Q: How does a small helical protein grip a site made largely of loops, where exposed backbone and an arginine lie beside hydrophobic side chains? The target is Kojic acid related protein 6 from Aspergillus, and the design is a 65-residue minibinder.

Target: MFSRTIPAAARLFSTTGKPPAGIPVIVCGRTSQIGDVVREELQPEYEVTHLFLSPATAKSEIPALLRQTGSTTSTETDKSPAAIIMGGGYTQTDLQEIRAASQGPDTKPVAWLKVDPAKTPSSIPVGPEYGRAVAKRTKDRLDELVRNGGIDRDEVHFI

Starting binder: PGGLSKAEREAELSKLVRMAEELVPEPSEEDKEHIRVAKRLLKNGEVDEPNFLYYYYWFRALLDL

Backbone model:
């Protein structure tokens, strides 16, 4: 018996001779500079399928990305995001509004990882070093959630 | 960031404001208001320590992920 339970996202690592695509995630940031560093550091385990750069755009677009609709081809169902990473430039109100807009009977549950700016040492300057530090915290928490099954629950995790 | 001289506070806040204008392509109305007020404080020489610390941490959160 090779495995008893495999979440759909975890099976991406075992499908073919080619390396599988990483677990799909959405990143909500405010600058492409930091977002691109985070995207780089989350590879190969996590694939950032969308990078949003404003709360307004994230609010308008994320709900549709979480819905399971008949317009998706069968080969593309593994592209549904497993987690939403929401940066320090997003307020608690932004998080609440985006989650509320994503409520619905057809919505896939996802893990919400909200960066808490107070957890970042002020000694780390804004820029690529900061991006790598935040990405490491994000990756460590995603790995934990994948291991313990939390990735499949609609819960907020502060990182 | 506490304990800085007025000149040091002005230099640091000016840098953060410039970074926000250069690196945030889709500013919200709240972002624009914070930038506007920070610029006014700089122009008027009103960057005391409480104002500086508030805007320092606000801009750090904006400019972080």
């Amino acid at each position: 018996m090779f495995s008893r339970t495999i979440p759909a996202a975890a099976r991406l690592f075992s499908t073919t001779g080619k390396p599988p695509a990483g677990i799909p995630v959405i990143v909500c940031g405010r600058t492409s500079q930091i977002g691109d560093v985070v995207r780089e550091e989350l590879q190969p385990e996590y694939e950032v399928t969308h990078l949003f750069l404003s709360p307004a755009t994230a609010k308008s677009e994320i709900p549709a990305l979480l819905r399971q609709t008949g317009s998706t081809t069968s080969t593309e169902t593994d592209k549904s995001p497993a987690a939403i990473i929401m940066g320090g430039g997003y307020t608690q109100t932004d998080l609440q509004e985006i989650r509320a807009a994503s409520q619905g009977p057809d919505t896939k549950p996802v893990a919400w990882l909200k960066v808490d700016p107070a957890k970042t040492p002020s000694s780390i300057p804004v820029g690529p070093e900061y991006g790598r530090a935040v990405a490491k915290r994000t990756k460590d928490r995603l790995d934990e959630l994948v291991r313990n099954g939390g990735i499949d629950r609609d819960e907020v995790h502060f990182i | 960031p506490g304990g800085l001289s007025k000149a040091e506070r002005e230099a640091e806040l000016s840098k953060l404001v410039r970074m926000a204008e250069e690196l945030v392509p889709e500013p919200s109305e709240e972002d624009k208001e914070h930038i506007r007020v920070a610029k006014r404080l700089l122009k008027n020489g009103e960057v005391d320590e409480p104002n500086f610390l508030y805007y320092y941490y606000w801009f750090r959160a904006l400019l972080d992920l």

A: It has to cover nonpolar surface while finding partners for polar groups that give up water. All structures and outcomes here are computed predictions, with no laboratory measurement behind them. Mutations are always in the binder, and their contact partners in the target. Each round is compared with the baseline, the best design so far.

Q: The binder's C-terminal Leu65 rests against Ile34, Val38, Gly87 and Val134, with a backbone hydrogen bond to Gly88. What does p.Leu65Ile do?

A: It outperforms the start in silico and becomes the baseline. Ile65 keeps that packing, but its backbone now bonds to Arg30 and Thr31, while binder Asp64 takes up the Gly88 backbone. Branching closer to the main chain may seat the tail better.

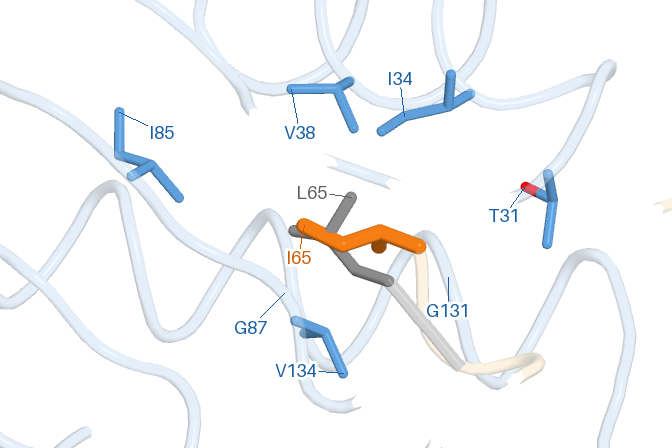
The p.Leu65Ile site, with the old side chain gray, the new one orange, and target residues including Ile34, Val38 and Val134 blue. The close-ups each come from a single predicted structure, whose polar contacts are dashed; the description keeps to bonds found in a majority of the models.

Q: Asp64, in that tail, now bonds to Gly88 and lies against Tyr130. What about p.Asp64Gln?

A: It scores below the baseline. Gln64 hydrogen-bonds to Tyr130 instead of Gly88, and binder Ile65 returns to its earlier backbone pairing. The longer side chain probably fits poorly beside Gly88.

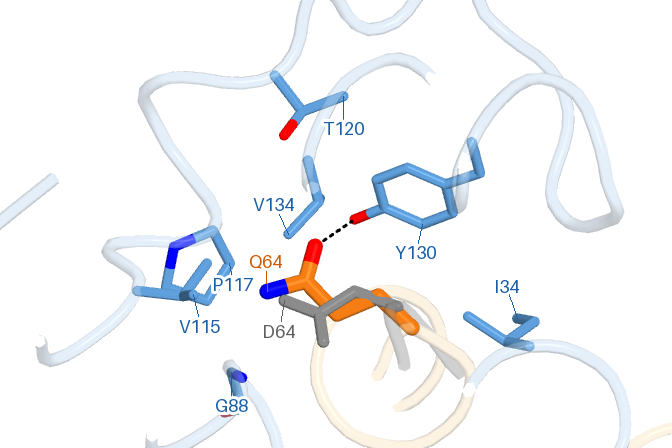
Mutation p.Asp64Gln near target Gly88, Pro117 and Tyr130.

Q: Leu62, in helix 3, leans on Arg30. How does p.Leu62Ala fare?

A: It scores far below the baseline. Alanine only grazes Arg30 and Gly89, and the binder loses backbone bonds from Glu26 to Arg30 and from Ile65 to Thr31. Leucine's bulk may hold the arginine in place for other partners.

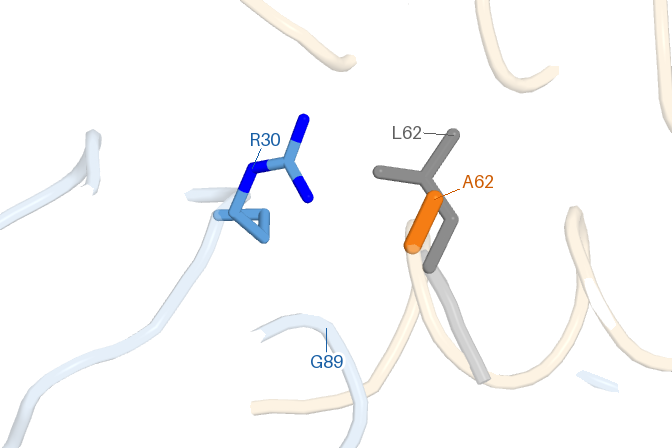
Mutation p.Leu62Ala beside target Arg30 and Gly89.

Q: Its neighbor Ala61 touches Pro117 and pairs backbones with Gly89. And p.Ala61Gln?

A: That underperforms in silico. Gln61 keeps those contacts and bonds to the Gly88 backbone, but binder Asp64 loses that partner and Ile65 lets go of Thr31. A larger residue seems to displace the tail.

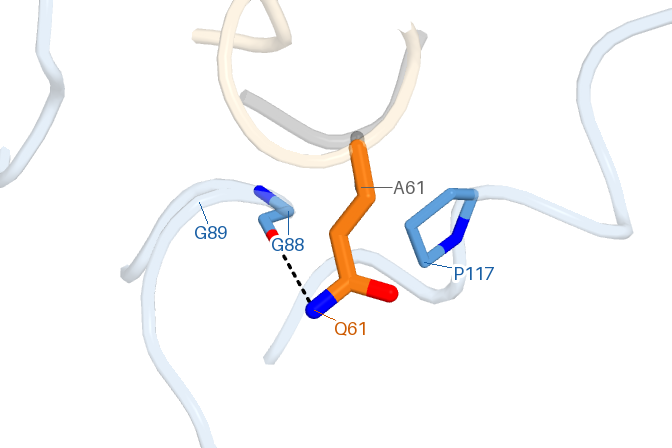
Target Gly88, Gly89 and Pro117 around p.Ala61Gln.

Q: Pro1, at the binder's N-terminus, has no lasting target contact. Does p.Pro1Gln matter?

A: It scores below the baseline. Gln1 just brushes Ser122, and binder Ile65 loses a bond to Thr31. These small shifts do not clearly explain the result.

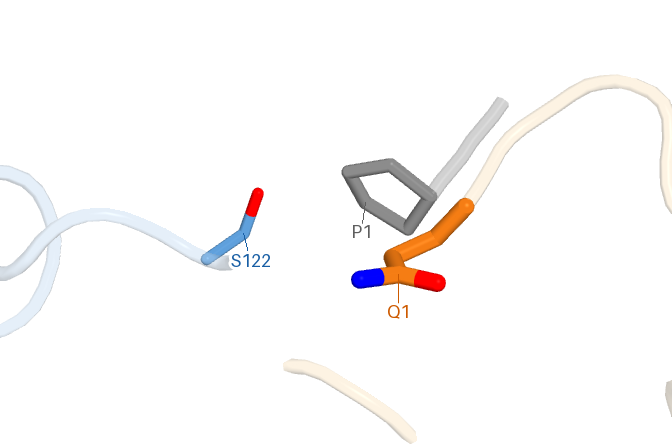
Mutation p.Pro1Gln with target Ser122.

Q: Tyr57, in helix 3, also lacks a stable contact. What follows from p.Tyr57Gln?

A: The variant underperforms in silico. Gln57 does not engage the target either. The ring might support the binder's own fold, but the contacts cannot establish that.

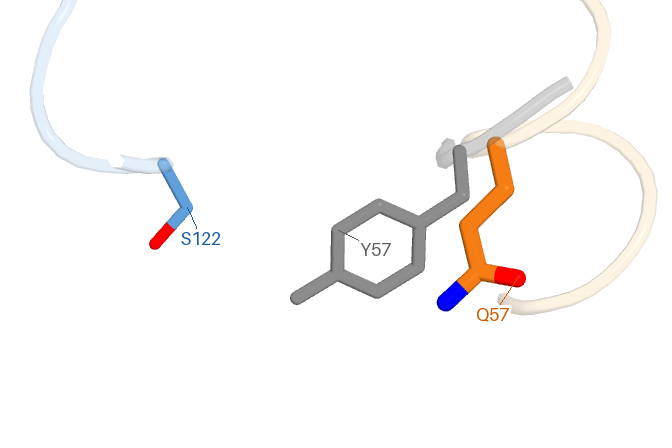
Mutation p.Tyr57Gln with target Ser122.

Q: Glu22, in helix 1, skims Ser32. What happens with p.Glu22Phe?

A: It scores about level, so the baseline stays. Phe22 finds no steady partner, which suggests the ring has no target surface to cover.

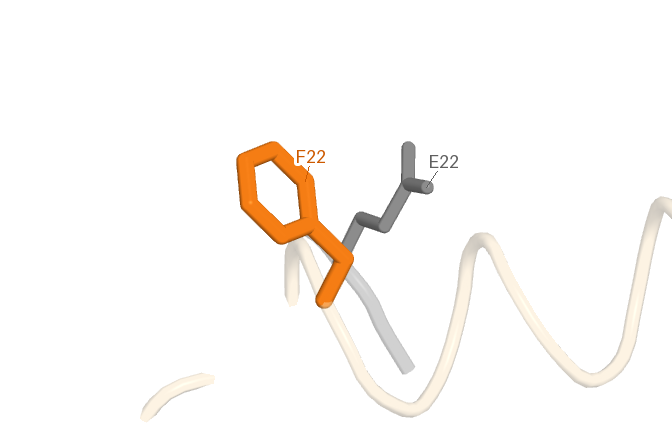
The p.Glu22Phe site, with no target residue near enough to draw.

Q: Back at the unengaged Pro1, how does p.Pro1Asn compare?

A: It comes in below the baseline. Like glutamine, asparagine hardly reaches Ser122, and binder Ile65 loses a bond to Thr31. Proline's rigidity may help, though the cause remains unclear.

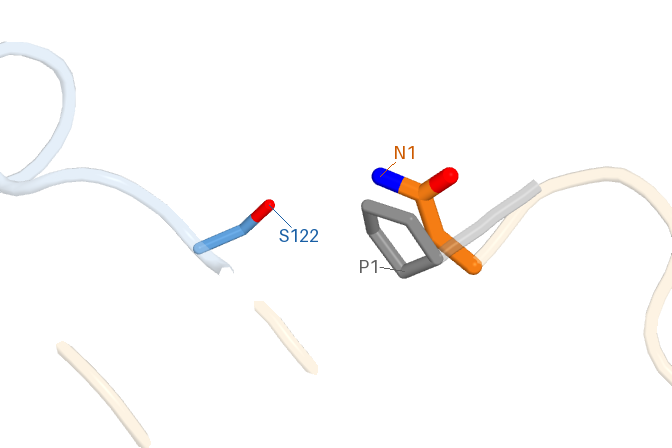
Target Ser122 beside p.Pro1Asn.

Q: Ala61 sits against the nonpolar ring of Pro117. What does p.Ala61Leu give?

A: This variant underperforms the baseline in silico. Leu61 retains the Pro117 and Gly89 contacts, but the binder loses bonds from Arg60 to Pro121 and from Ile65 to Thr31. With polar and nonpolar replacements both behind, size is the likely problem.

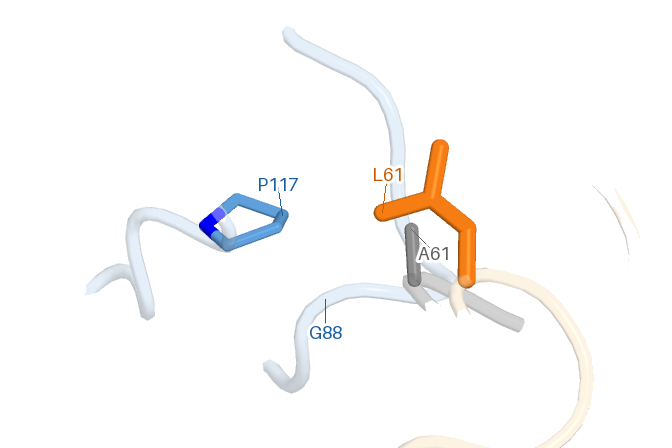
Mutation p.Ala61Leu beside target Gly88 and Pro117.

Q: What about p.Asp64Asn, at the tail's contact with Gly88 and Tyr130?

A: It scores below the baseline. Asn64 bonds to Tyr130 and gives up Gly88, as glutamine does, while binder Ile65 loses its Thr31 bonds. Asparagine is about aspartate's size, so the missing Gly88 bond is a likelier shared cause than length.

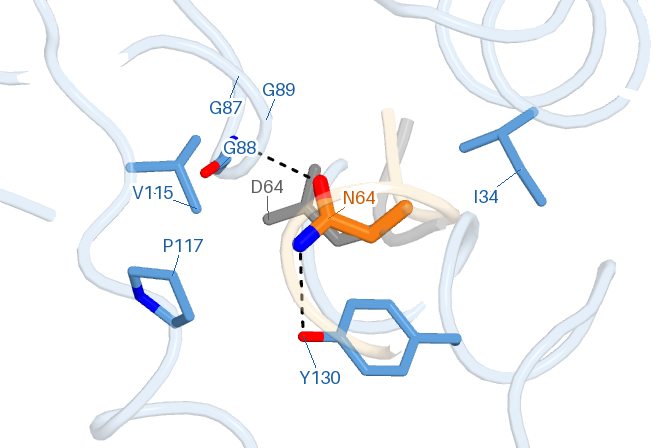
Mutation p.Asp64Asn among target residues including Gly88, Pro117 and Tyr130.

Q: In the baseline, Leu23 of helix 1 hydrogen-bonds to Ser32 through its backbone. How does p.Leu23Met do?

A: It scores above the baseline and is carried forward alongside p.Leu65Ile. Met23 trades the Ser32 bonds for packing against Thr31, Gln33 and Ile34, while binder Ile65 exchanges Ile34 for Gly29. The flexible, unbranched chain probably follows this surface more closely.

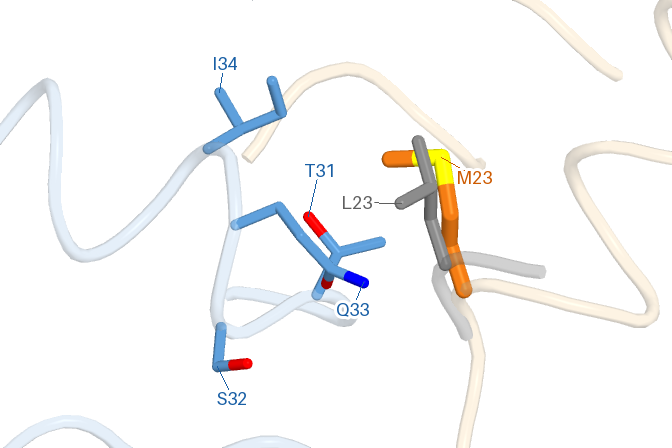
Target Thr31, Ser32, Gln33 and Ile34 around p.Leu23Met.

Q: Glu26, in the loop after helix 1, touches and hydrogen-bonds to Ser54, and its backbone bonds to Arg30. What about p.Glu26Ile?

A: It underperforms by a wide margin in silico. The binder has no reliably predicted placement, so new contacts cannot be described. Isoleucine lacks a hydrogen-bonding side chain, and its branching may also distort the loop.

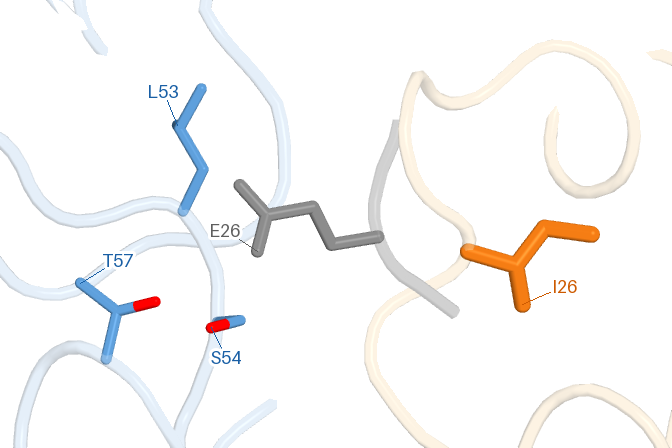
The p.Glu26Ile variant laid onto the earlier design's pose, with target Leu53, Ser54 and Thr57.

Q: Ala61 now nestles against Gly88 and Pro117, still bonded to Gly89. And p.Ala61His?

A: That scores far below the baseline. His61 keeps Gly89 and Pro117, but the binder's tail loses its bonds to Gly88 and Thr31. The ring presumably crowds a space suited to a methyl group.

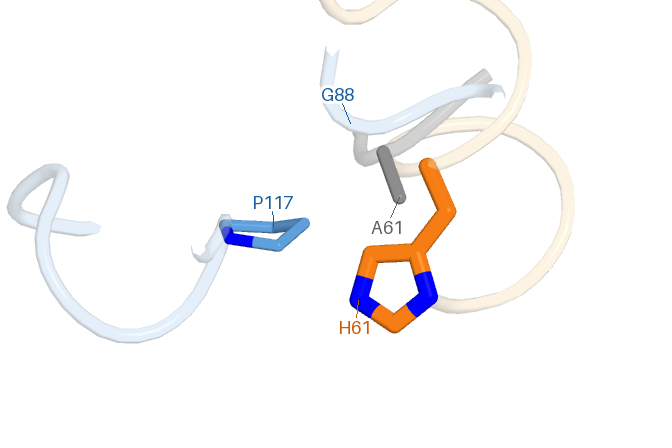
Mutation p.Ala61His beside target Gly88 and Pro117.

Q: Asp64 currently touches and bonds to both Gly88 and Tyr130. What does p.Asp64Ser change?

A: The two designs roughly tie, and Asp64 stays. Ser64 preserves the Gly88 bond and Tyr130 packing, suggesting that this bond matters more than charge. Binder Ile65 loses its Thr31 bonds here too, so that loss alone is unlikely to explain earlier declines.

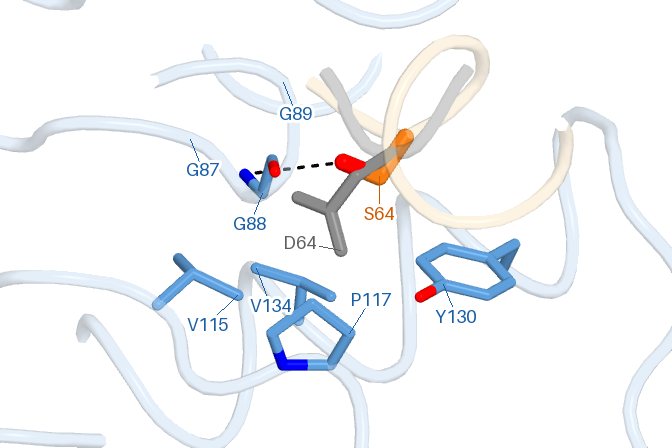
Mutation p.Asp64Ser near target Gly87, Gly88, Gly89 and Tyr130.

Q: Tyr56, in helix 3, makes only glancing contact with Ser122. How does p.Tyr56Ser fare?

A: It underperforms in silico. Ser56 has no stable partner, binder Arg60 switches from the Pro121 backbone to that of Ser122, and binder Asp64 loses its Tyr130 bond. The tyrosine may help position neighboring side chains.

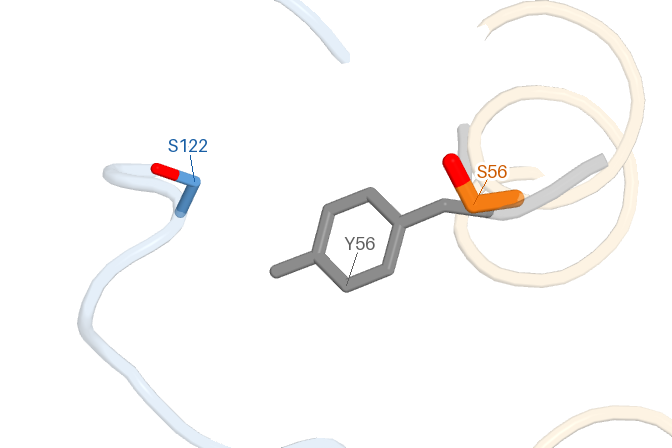
Mutation p.Tyr56Ser with target Ser122.

Q: Asp31, in the binder's helix 2, forms a salt bridge with Arg30. What happens with p.Asp31Ile?

A: It falls far below the baseline. Ile31 still touches Arg30 but cannot balance its charge, and binder Glu26 loses its hold on Arg30 and Ser54. The salt bridge likely anchors this whole side of the interface.

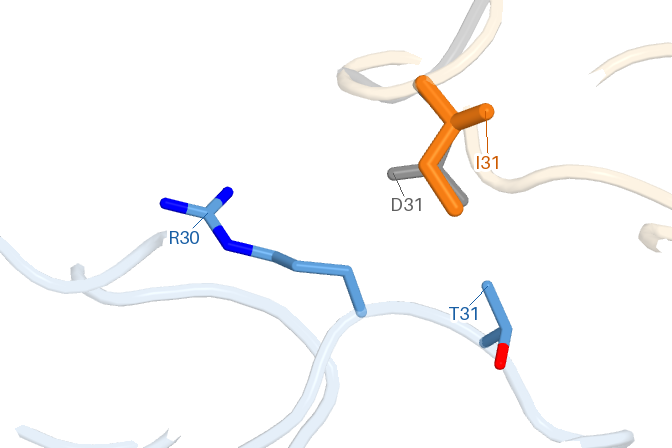
Mutation p.Asp31Ile with target Arg30 and Thr31, the old binder laid onto the new pose.

Q: Met19, in helix 1, lies against Val126. What about p.Met19Gln?

A: It outperforms the baseline in silico and is kept. Gln19 still packs against Val126 and adds a hydrogen bond to its backbone, while binder Met23 also reaches that valine. Glutamine seems to suit a loop offering both nonpolar surface and an available peptide group.

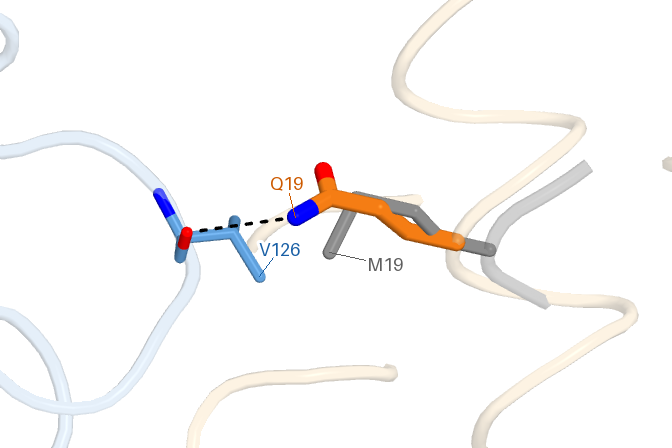
Target Val126 beside p.Met19Gln.

Q: Arg60, in helix 3, bonds to the backbones of Pro121 and Ile124, and meets Tyr130 through packing and its own backbone. What does p.Arg60Leu do?

A: It scores far below the baseline. Leu60 retains only the Tyr130 packing. Arginine's reach and hydrogen-bond donors probably secure this target loop in a way leucine cannot.

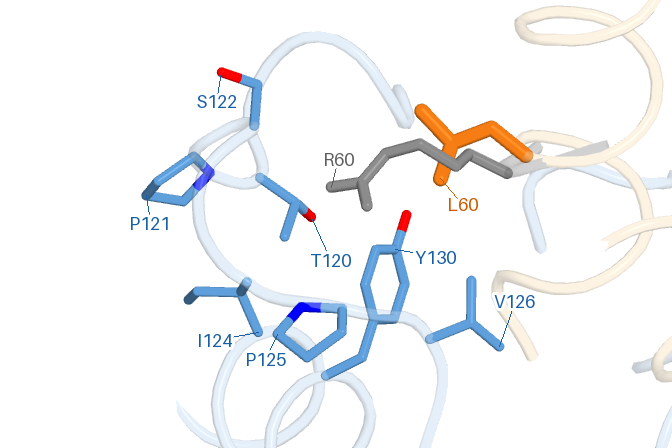
Mutation p.Arg60Leu among target residues including Pro121, Ile124 and Tyr130.

Q: Which design is best overall?

A: It is p.Met19Gln + p.Leu23Met + p.Leu65Ile, which scores far above the start and has a confidently predicted interface.

Final binder: PGGLSKAEREAELSKLVRQAEEMVPEPSEEDKEHIRVAKRLLKNGEVDEPNFLYYYYWFRALLDI

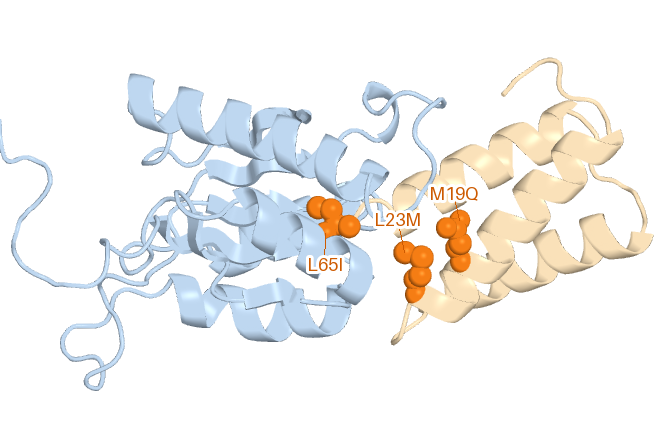
The whole final complex, with the target pale blue, the binder pale orange, and side chains that differ from the start as orange spheres.

Q: What does this target want from a binder?

A: The predictions favor surrounding target Arg30 with an acid at binder position 31, leucine's bulk at 62 and the backbone of Glu26. They favor hydrogen-bonding side chains for exposed target backbone: binder Arg60 for Pro121 and Ile124, Gln19 for Val126, and aspartate or serine at 64 for Gly88. For packing, they prefer isoleucine at 65 against target Val38 and Val134, flexible methionine at 23 over target Thr31 and Ile34, and a small alanine at 61.

They argue against enlarging binder position 61, trimming 62 to alanine, placing an amide at 64, or swapping the polar side chains at 26, 31 and 60 for aliphatic ones. They also favor keeping binder Pro1, Tyr56 and Tyr57, since a residue with little target contact is not necessarily free to change.